Substitutions in a minibinder against a DUF4303 domain-containing protein

The starting design is a 63-residue helical minibinder, and its target is a DUF4303 domain-containing protein from Actinomycetes.

Target sequence: MQPTESELADAVHRAARAALLDLFRVHPDHRFYYCTLVTSGEGYGPALSAWSAEALAAESERQGCAPLDLKWSYADSPFCCYGEAHLEPVRPLFEARGDLFDLPDDAADAEFELRPRAMETAVARLDAEGVFGTGADRHRVVATVEVPSEDGNDERTLRLNPPEAPTDWAVETGADVVRPAPTDAPSLF

Starting design: MLEEVLEEMSELMAKNKVPPALYLDIFMEKLQRRAPQRGLEYTDEEMEEMFEEFYEAFLEENQ

The two are predicted to dock like this:
């Protein structure tokens, strides 16, 4: 039986929740500012990545580079692919929907929209549950879904976050957005 | 720098917990972010060829 979009979202939500809560529990002294699901252009089940302010400082020092060079890079994080034991069981559900390249063009386009949308639903549920913090604390975290090499990642990030949260992200990544200029906003955190 | 990226990729791939379809994307992201710091730049095709060669060697070593 082919998993529905809703069943994919449920599975991603449960797996991502478990992985993120474990990450936060193991690193209780870290201020996480970036959390993302990452999937391929083929829409396979996601991996998880995240950044904390502390990991960013340590990694930029180790590499001898500016923190901004790494700040929003899911792949360069020491937490890239965190919680693989939780995320791996989700992969067969995505695979059960078939290979996008075997579908007629219209069906392939719809499927490519469906799979990241299921991941967005999962991230939105995590947000509603307070996983990324509440109130002012929520504004310190950008939570999103990335599909490398594809358009739409900026719009997705704006859709998934309250307007205040991605202010620095938008400026620092060059995203094409309209935001009120911050007057006294912290530079990184 | 390339050696560090490839070593990180080896560790990731040895865990065998991430969809293989993400390996190339992760490699390219890491390399594209780090190469300019050392005055280097690679085309997408160059990065794809480098990773394909590395990945095939990795699979042979782990048969």
């Amino acid at each position: 039986m082919q998993p529905t979009e809703s069943e994919l979202a449920d599975a991603v939500h449960r797996a991502a929740r478990a992985a993120l809560l474990d990450l936060f529990r193991v690193h209780p002294d870290h201020r996480f500012y970036y959390c993302t699901l990452v999937t391929s252009g083929e829409g396979y089940g996601p991996a998880l990545s995240a950044w904390s302010a502390e990991a960013l400082a340590a990694e930029s020092e180790r590499q001898g580079c500016a923190p901004l060079d790494l700040k929003w890079s899911y792949a360069d994080s020491p937490f890239c692919c965190y919680g693989e034991a939780h995320l791996e069981p989700v992969r067969p559900l995505f695979e059960a929907r078939g290979d996008l390249f075997d579908l007629p063009d219209d069906a392939a386009d719809a499927e490519f929209e469906l799979r990241p949308r299921a991941m967005e639903t999962a991230v939105a549920r995590l947000d509603a549950e307070g996983v990324f913090g509440t109130g002012a604390d929520r504004h310190r975290v950008v939570a999103t879904v990335e599909v490398p090499s594809e358009d739409g990642n900026d719009e997705r990030t704006l859709r998934l976050n309250p307007p205040e949260a991605p202010t620095d992200w938008a400026v620092e990544t060059g995203a094409d957005v309209v935001r009120p200029a911050p007057t006294d906003a912290p530079s990184l955190f | 720098m390339l050696e560090e990226v490839l070593e990180e990729m080896s560790e990731l791939m040895a865990k065998n917990k991430v969809p293989p379809a993400l390996y190339l994307d992760i490699f390219m992201e890491k390399l594209q972010r780090r190469a300019p710091q050392r005055g280097l730049e690679y085309t997408d095709e160059e990065m794809e060829e480098m990773f394909e060669e590395f990945y095939e060697a990795f699979l042979e070593e782990n048969q």

All structures and binding outcomes here are computed predictions, not measurements.

The binder sits on the target through its second helix and the preceding loop. In the loop, V18 rests against target C81 and P19 against target R91. Along the helix, D25 meets target P148, while I26, E29 and K30 gather around target A75. Binder R33 touches target S73, and binder R34 forms a salt bridge with target D76. Each mutant is compared with the working design, the best so far.

1. Q to L at position 37 replaces a second-helix glutamine that only grazes target D69. Should this mutant bind worse than the starting design?

Result: No, it is predicted to bind far better, and it becomes the working design. The leucine makes no lasting target contact, but binder N16, P19 and I26 gain packing against target E84, Y44 and C80, respectively. The benefit seems indirect, perhaps because leucine favors a helix and steadies the binding face.

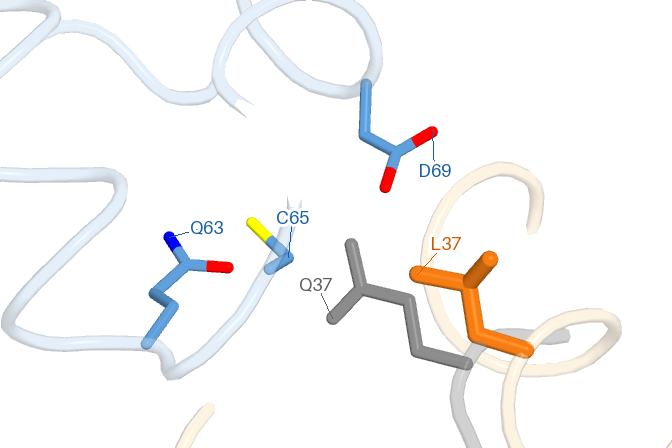
Q to L at position 37, with the old side chain gray, the new one orange, and target Q63, C65 and D69 blue. The close-ups each come from a single predicted structure, whose polar contacts are dashed; a bond that most other predictions lack is treated as absent in the text.

2. K to E at position 30 comes with R to F at position 33. The lysine hydrogen-bonds to the backbone of target A75, while the arginine hydrogen-bonds to target Q63, lies against L70 and forms a salt bridge with D76. Would the pair compromise the binder's hold?

Result: Yes, the predicted hold is far worse. No reliable bound arrangement emerges, so the new contacts are unknown. Removing positive charges and adding a negative one near target D76 may be responsible, but the two substitutions cannot be judged separately.

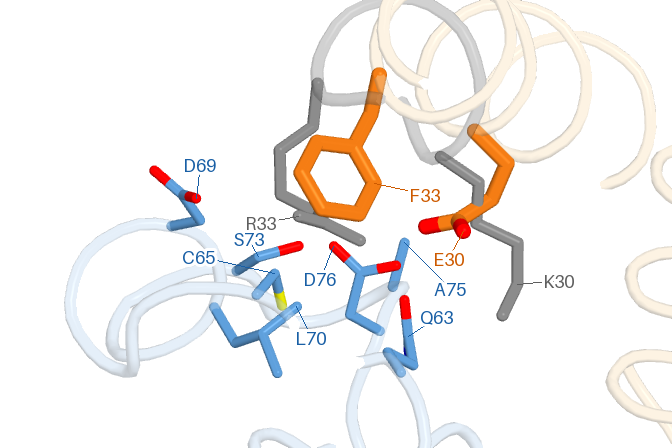
K to E at position 30 and R to F at position 33, with target Q63, L70, A75 and D76.

3. R to M at position 33 puts an uncharged, flexible chain in place of the arginine that reaches target Q63, L70 and D76. Hypothetically, would binding be worse or better?

Result: Neither; predicted binding is about the same, and the working design stands. Methionine lies against target D69 and L70, and binder R34 takes up a hydrogen bond to target Q63. These contacts may offset the lost salt bridge.

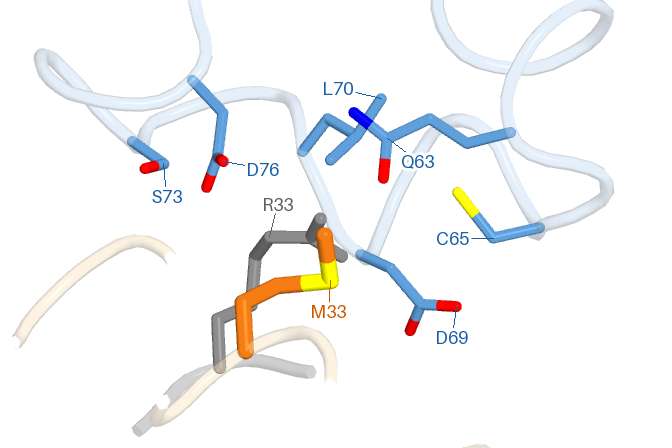
R to M at position 33, with target Q63, D69, L70 and D76.

4. K to W at position 17 is paired with R to Y at position 34. The loop lysine brushes target E88 and R91, and the arginine pairs with target D76 while lying near the like charge of target R62. Is this mutant going to bind worse?

Result: Yes, it is predicted to bind worse. W17 hydrogen-bonds through its backbone to target R91, but Y34 finds no steady partner. The missing salt bridge is a plausible cause, though the tryptophan could contribute.

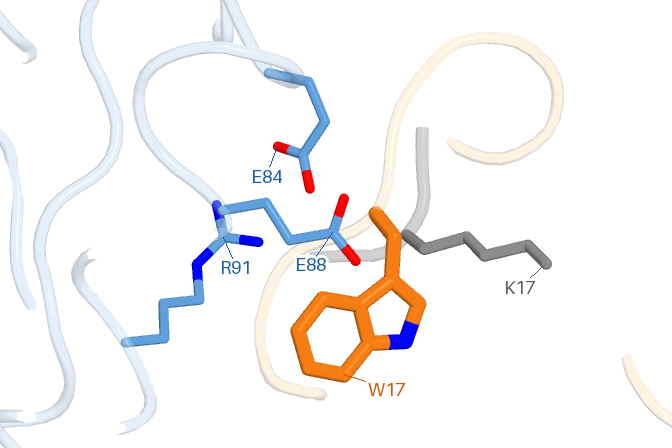
K to W at position 17, with target E84, E88 and R91.

5. E to N at position 29 accompanies R to Y at position 34, both in the second helix. The glutamate rests on target Y74 and A75, and the arginine pairs with target D76. Should this mutant bind worse than the working design?

Result: Yes, far worse by prediction. N29 touches target A75 and hydrogen-bonds to S73 but leaves Y74, while binder Y34 only skims target Q63. Farther away, binder L12 loses target C81, and binder N16 and V18 lose target E84. Together the substitutions appear to loosen even distant parts of the interface.

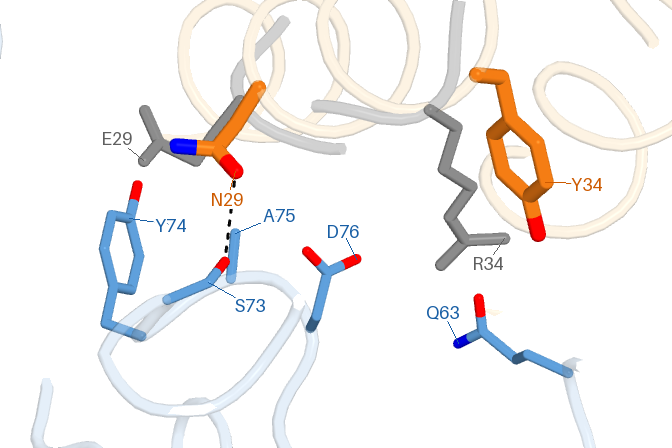
E to N at position 29 and R to Y at position 34, with target Q63, S73, Y74, A75 and D76.

6. R to Y at position 33 sets an aromatic ring where arginine meets target Q63, L70 and D76. Would it compromise the hold?

Result: Yes, the modelled hold is weaker. Tyrosine trades those partners for target W72 and S73, hydrogen-bonding to the W72 backbone, and binder E29 ends up near the like charge of target E146. Since methionine is tolerated, this position may need a flexible chain that reaches target L70 more than it needs a charge.

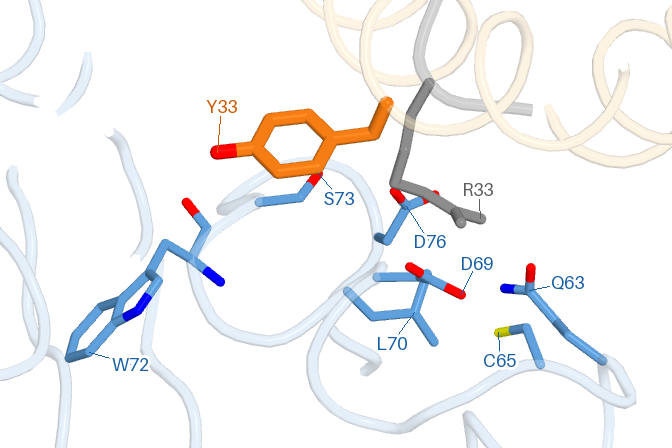
R to Y at position 33, with target Q63, L70, W72, S73 and D76.

7. A to S at position 21 comes with M to K at position 28. The alanine, early in the second helix, touches target Y44, and the methionine has no steady target contact. Would these make binding worse or better?

Result: Better, as computed, and both are carried into the new working design. S21 hydrogen-bonds to target S40 and E42, and the backbone of binder K17 gains a hydrogen bond to target R91. K28 makes no lasting contact. A small hydroxyl group plausibly suits this polar target loop, although the lysine could help indirectly and neither substitution is tested alone.

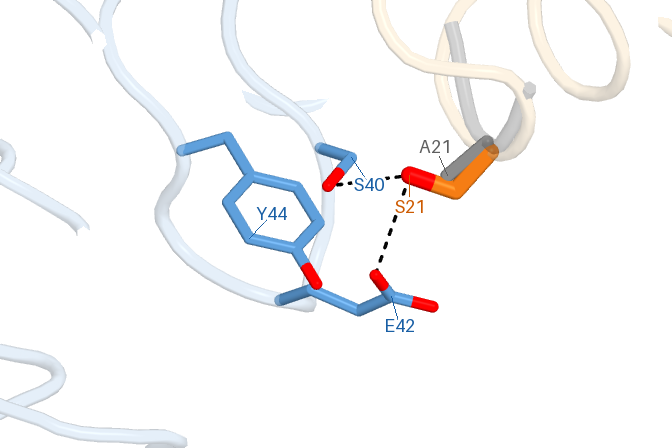
A to S at position 21, with target S40, E42 and Y44.

8. V to Y at position 18 is joined by E to D at position 52. The loop valine sits against target C81 and E84, while the third-helix glutamate has no steady target partner. Is this mutant going to bind worse?

Result: Yes, worse binding is predicted. Y18 keeps the valine's partners and adds target A47 and R91, while D52 stays out of contact. However, binder K17 loses target E88 and binder L22 loses target V38. The ring may win its contacts at its neighbors' expense.

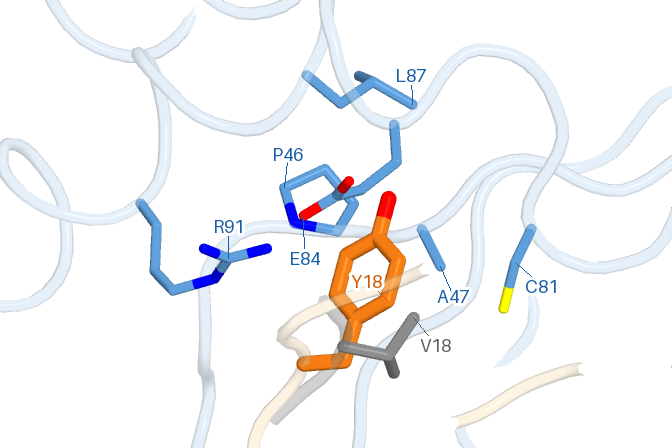
V to Y at position 18, with target A47, C81, E84 and R91.

9. I to P at position 26 comes with E to D at position 29. Both original residues lie against target Y74 and A75, and the isoleucine also reaches target C80. Should this mutant bind worse than the working design?

Result: Yes, it is expected to bind far worse, and it cannot be placed on the target with confidence. Proline lacks the backbone NH used in helical hydrogen bonding and may distort the second helix, though the shorter aspartate could share the blame.

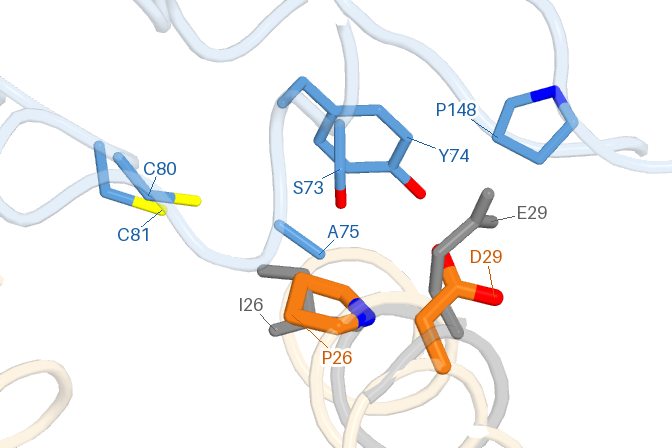
I to P at position 26 and E to D at position 29, with target Y74, A75 and C80.

10. K to S at position 17 shortens a loop residue that now lies along target E88 and hydrogen-bonds through its backbone to target R91. Would this compromise the hold?

Result: Yes, the predicted hold is far weaker. Serine merely brushes target E84 and R91. Binder N16 and L22 lose target E84 and V38, respectively, although binder L37 gains target D69. Lysine's length, and perhaps its charge beside the target's glutamates, seems to keep the loop seated.

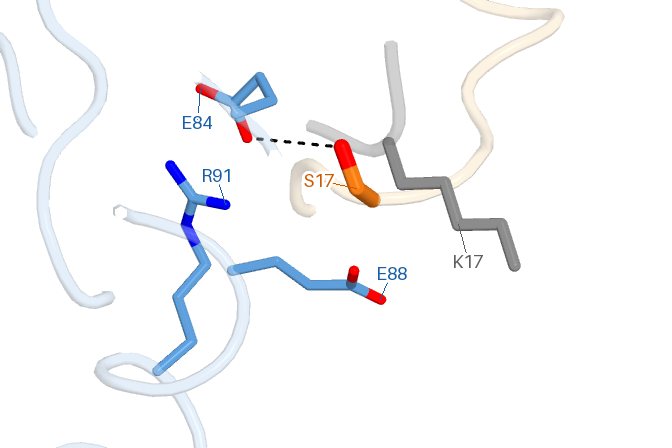
K to S at position 17, with target E84, E88 and R91.

11. V to Y at position 18 now comes alone, replacing the valine against target C81 and E84. Hypothetically, is binding worse or better?

Result: Worse, according to the prediction. Tyrosine again adds target A47 and R91, and binder L37 gains target D69, but binder K17 and L22 again lose target E88 and V38. The tyrosine alone is thus enough for a setback, probably because its bulk displaces neighboring contacts.

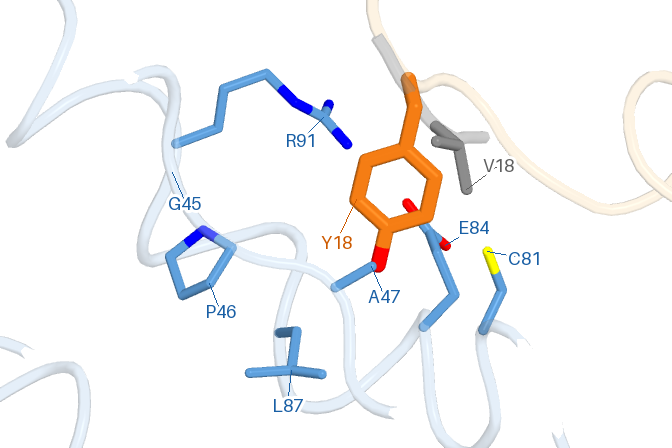
V to Y at position 18, with target P46, A47, C81, E84 and R91.

12. K to S at position 17 is combined with E to A at position 60. The lysine engages target E88 and R91, whereas the third-helix glutamate has no lasting target contact. Is this mutant going to bind worse?

Result: Yes, computed binding is far worse. S17 only grazes target C81 and E84, and A60 has no steady partner. Binder P19 trades target Y44 for C81 and E84, which binder L12 and N16 lose. The loop appears to slip without its lysine, and the alanine offers no rescue.

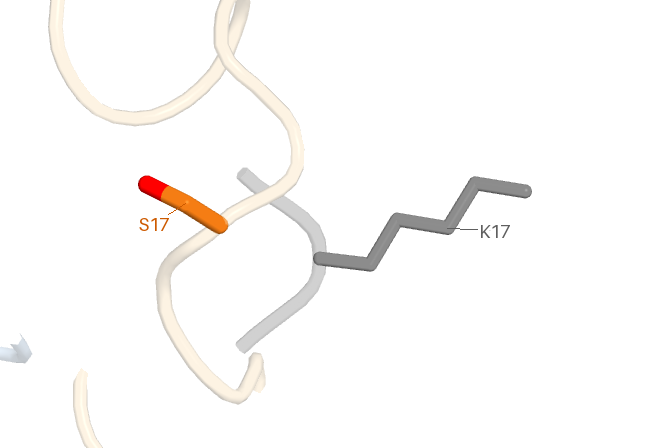
K to S at position 17, with the old binder laid onto the new pose and no target residue drawn.

13. I to V at position 26 trims one carbon from the side chain nestled against target Y74, A75 and C80. Should this mutant bind worse than the working design?

Result: Yes, far worse in the prediction. Valine scarcely reaches target Y74 and A75, and the binder shifts. Its P19 and L22 find new contacts, but its E8 loses a salt bridge with target R62 and its L12 leaves target C81. Isoleucine's full reach into this largely nonpolar patch seems to hold the binder in position.

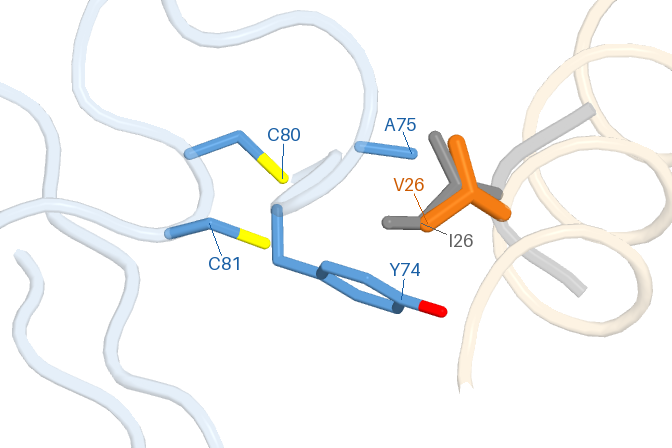
I to V at position 26, with target Y74, A75, C80 and C81.

14. V to Y at position 18 comes with E to R at position 41. The valine touches target C81 and E84, and the glutamate, in a later loop, has no steady target contact. Would the pair compromise the hold?

Result: Yes, a weaker hold is expected. Y18 again adds target A47 and R91, while R41 finds no partner. Binder K17 and L22 lose the same packing as before, and binder S21 loses its hydrogen bond to target S40. The charge reversal apparently cannot offset the tyrosine.

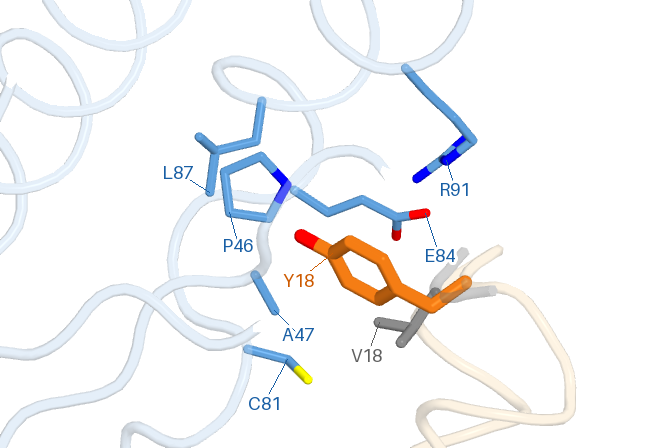
V to Y at position 18, with target A47, C81, E84, L87 and R91.

15. V to Y at position 18 is paired with E to D at position 29. The valine rests on target C81 and E84, and the glutamate on target Y74 and A75. Would binding be worse or better?

Result: Worse, as modelled. Y18 packs broadly and hydrogen-bonds to target E84 and the backbone of target P46, yet binder K17, P19 and L22 lose packing with target E88, R91 and V38, respectively. D29 keeps target A75, loses Y74 and sits near the like charge of D76. The new hydrogen bonds seem too little to repay these costs.

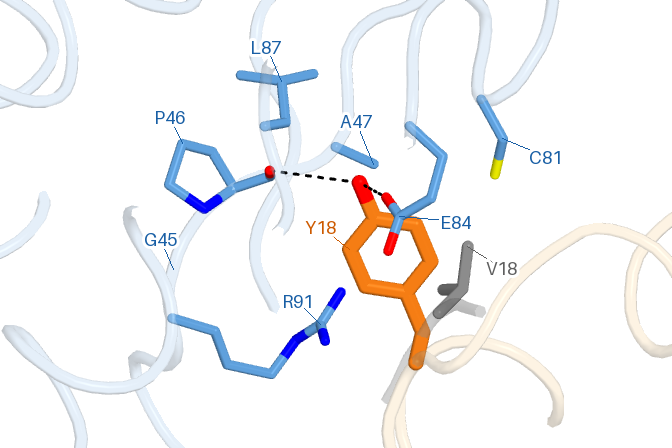
V to Y at position 18, with target G45, P46, A47, C81, E84 and R91.

The best design overall is mutant 7, which carries Q to L at position 37, A to S at position 21 and M to K at position 28. It is predicted to bind far better than the start, with a confidently modelled interface.

Final design: MLEEVLEEMSELMAKNKVPPSLYLDIFKEKLQRRAPLRGLEYTDEEMEEMFEEFYEAFLEENQ

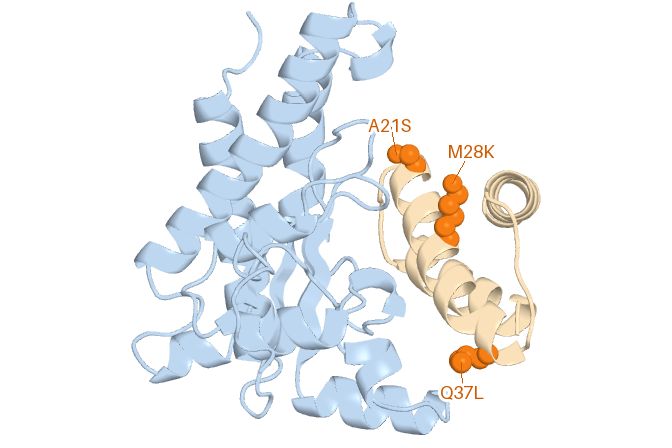
The final complex, with the target pale blue, the binder pale orange and the side chains that differ from the start as orange spheres.

The predictions favor a binder whose loop and second helix sit on the target together. In the loop, that means a long lysine at 17 beside target E88 and a compact valine at 18 against target C81 and E84. In the helix, they favor isoleucine at 26 against target Y74, A75 and C80, flexible arginine or methionine at 33, and leucine at 37 as indirect support. Evidence from paired substitutions also supports serine at 21 by target S40 and E42, introduced with lysine at 28, and keeping glutamate at 29 and positive side chains at 30 and 34 near target A75 and D76. The predictions disfavor serine at 17, valine or proline at 26, and tyrosine at 18 or 33, even when the ring makes new contacts of its own.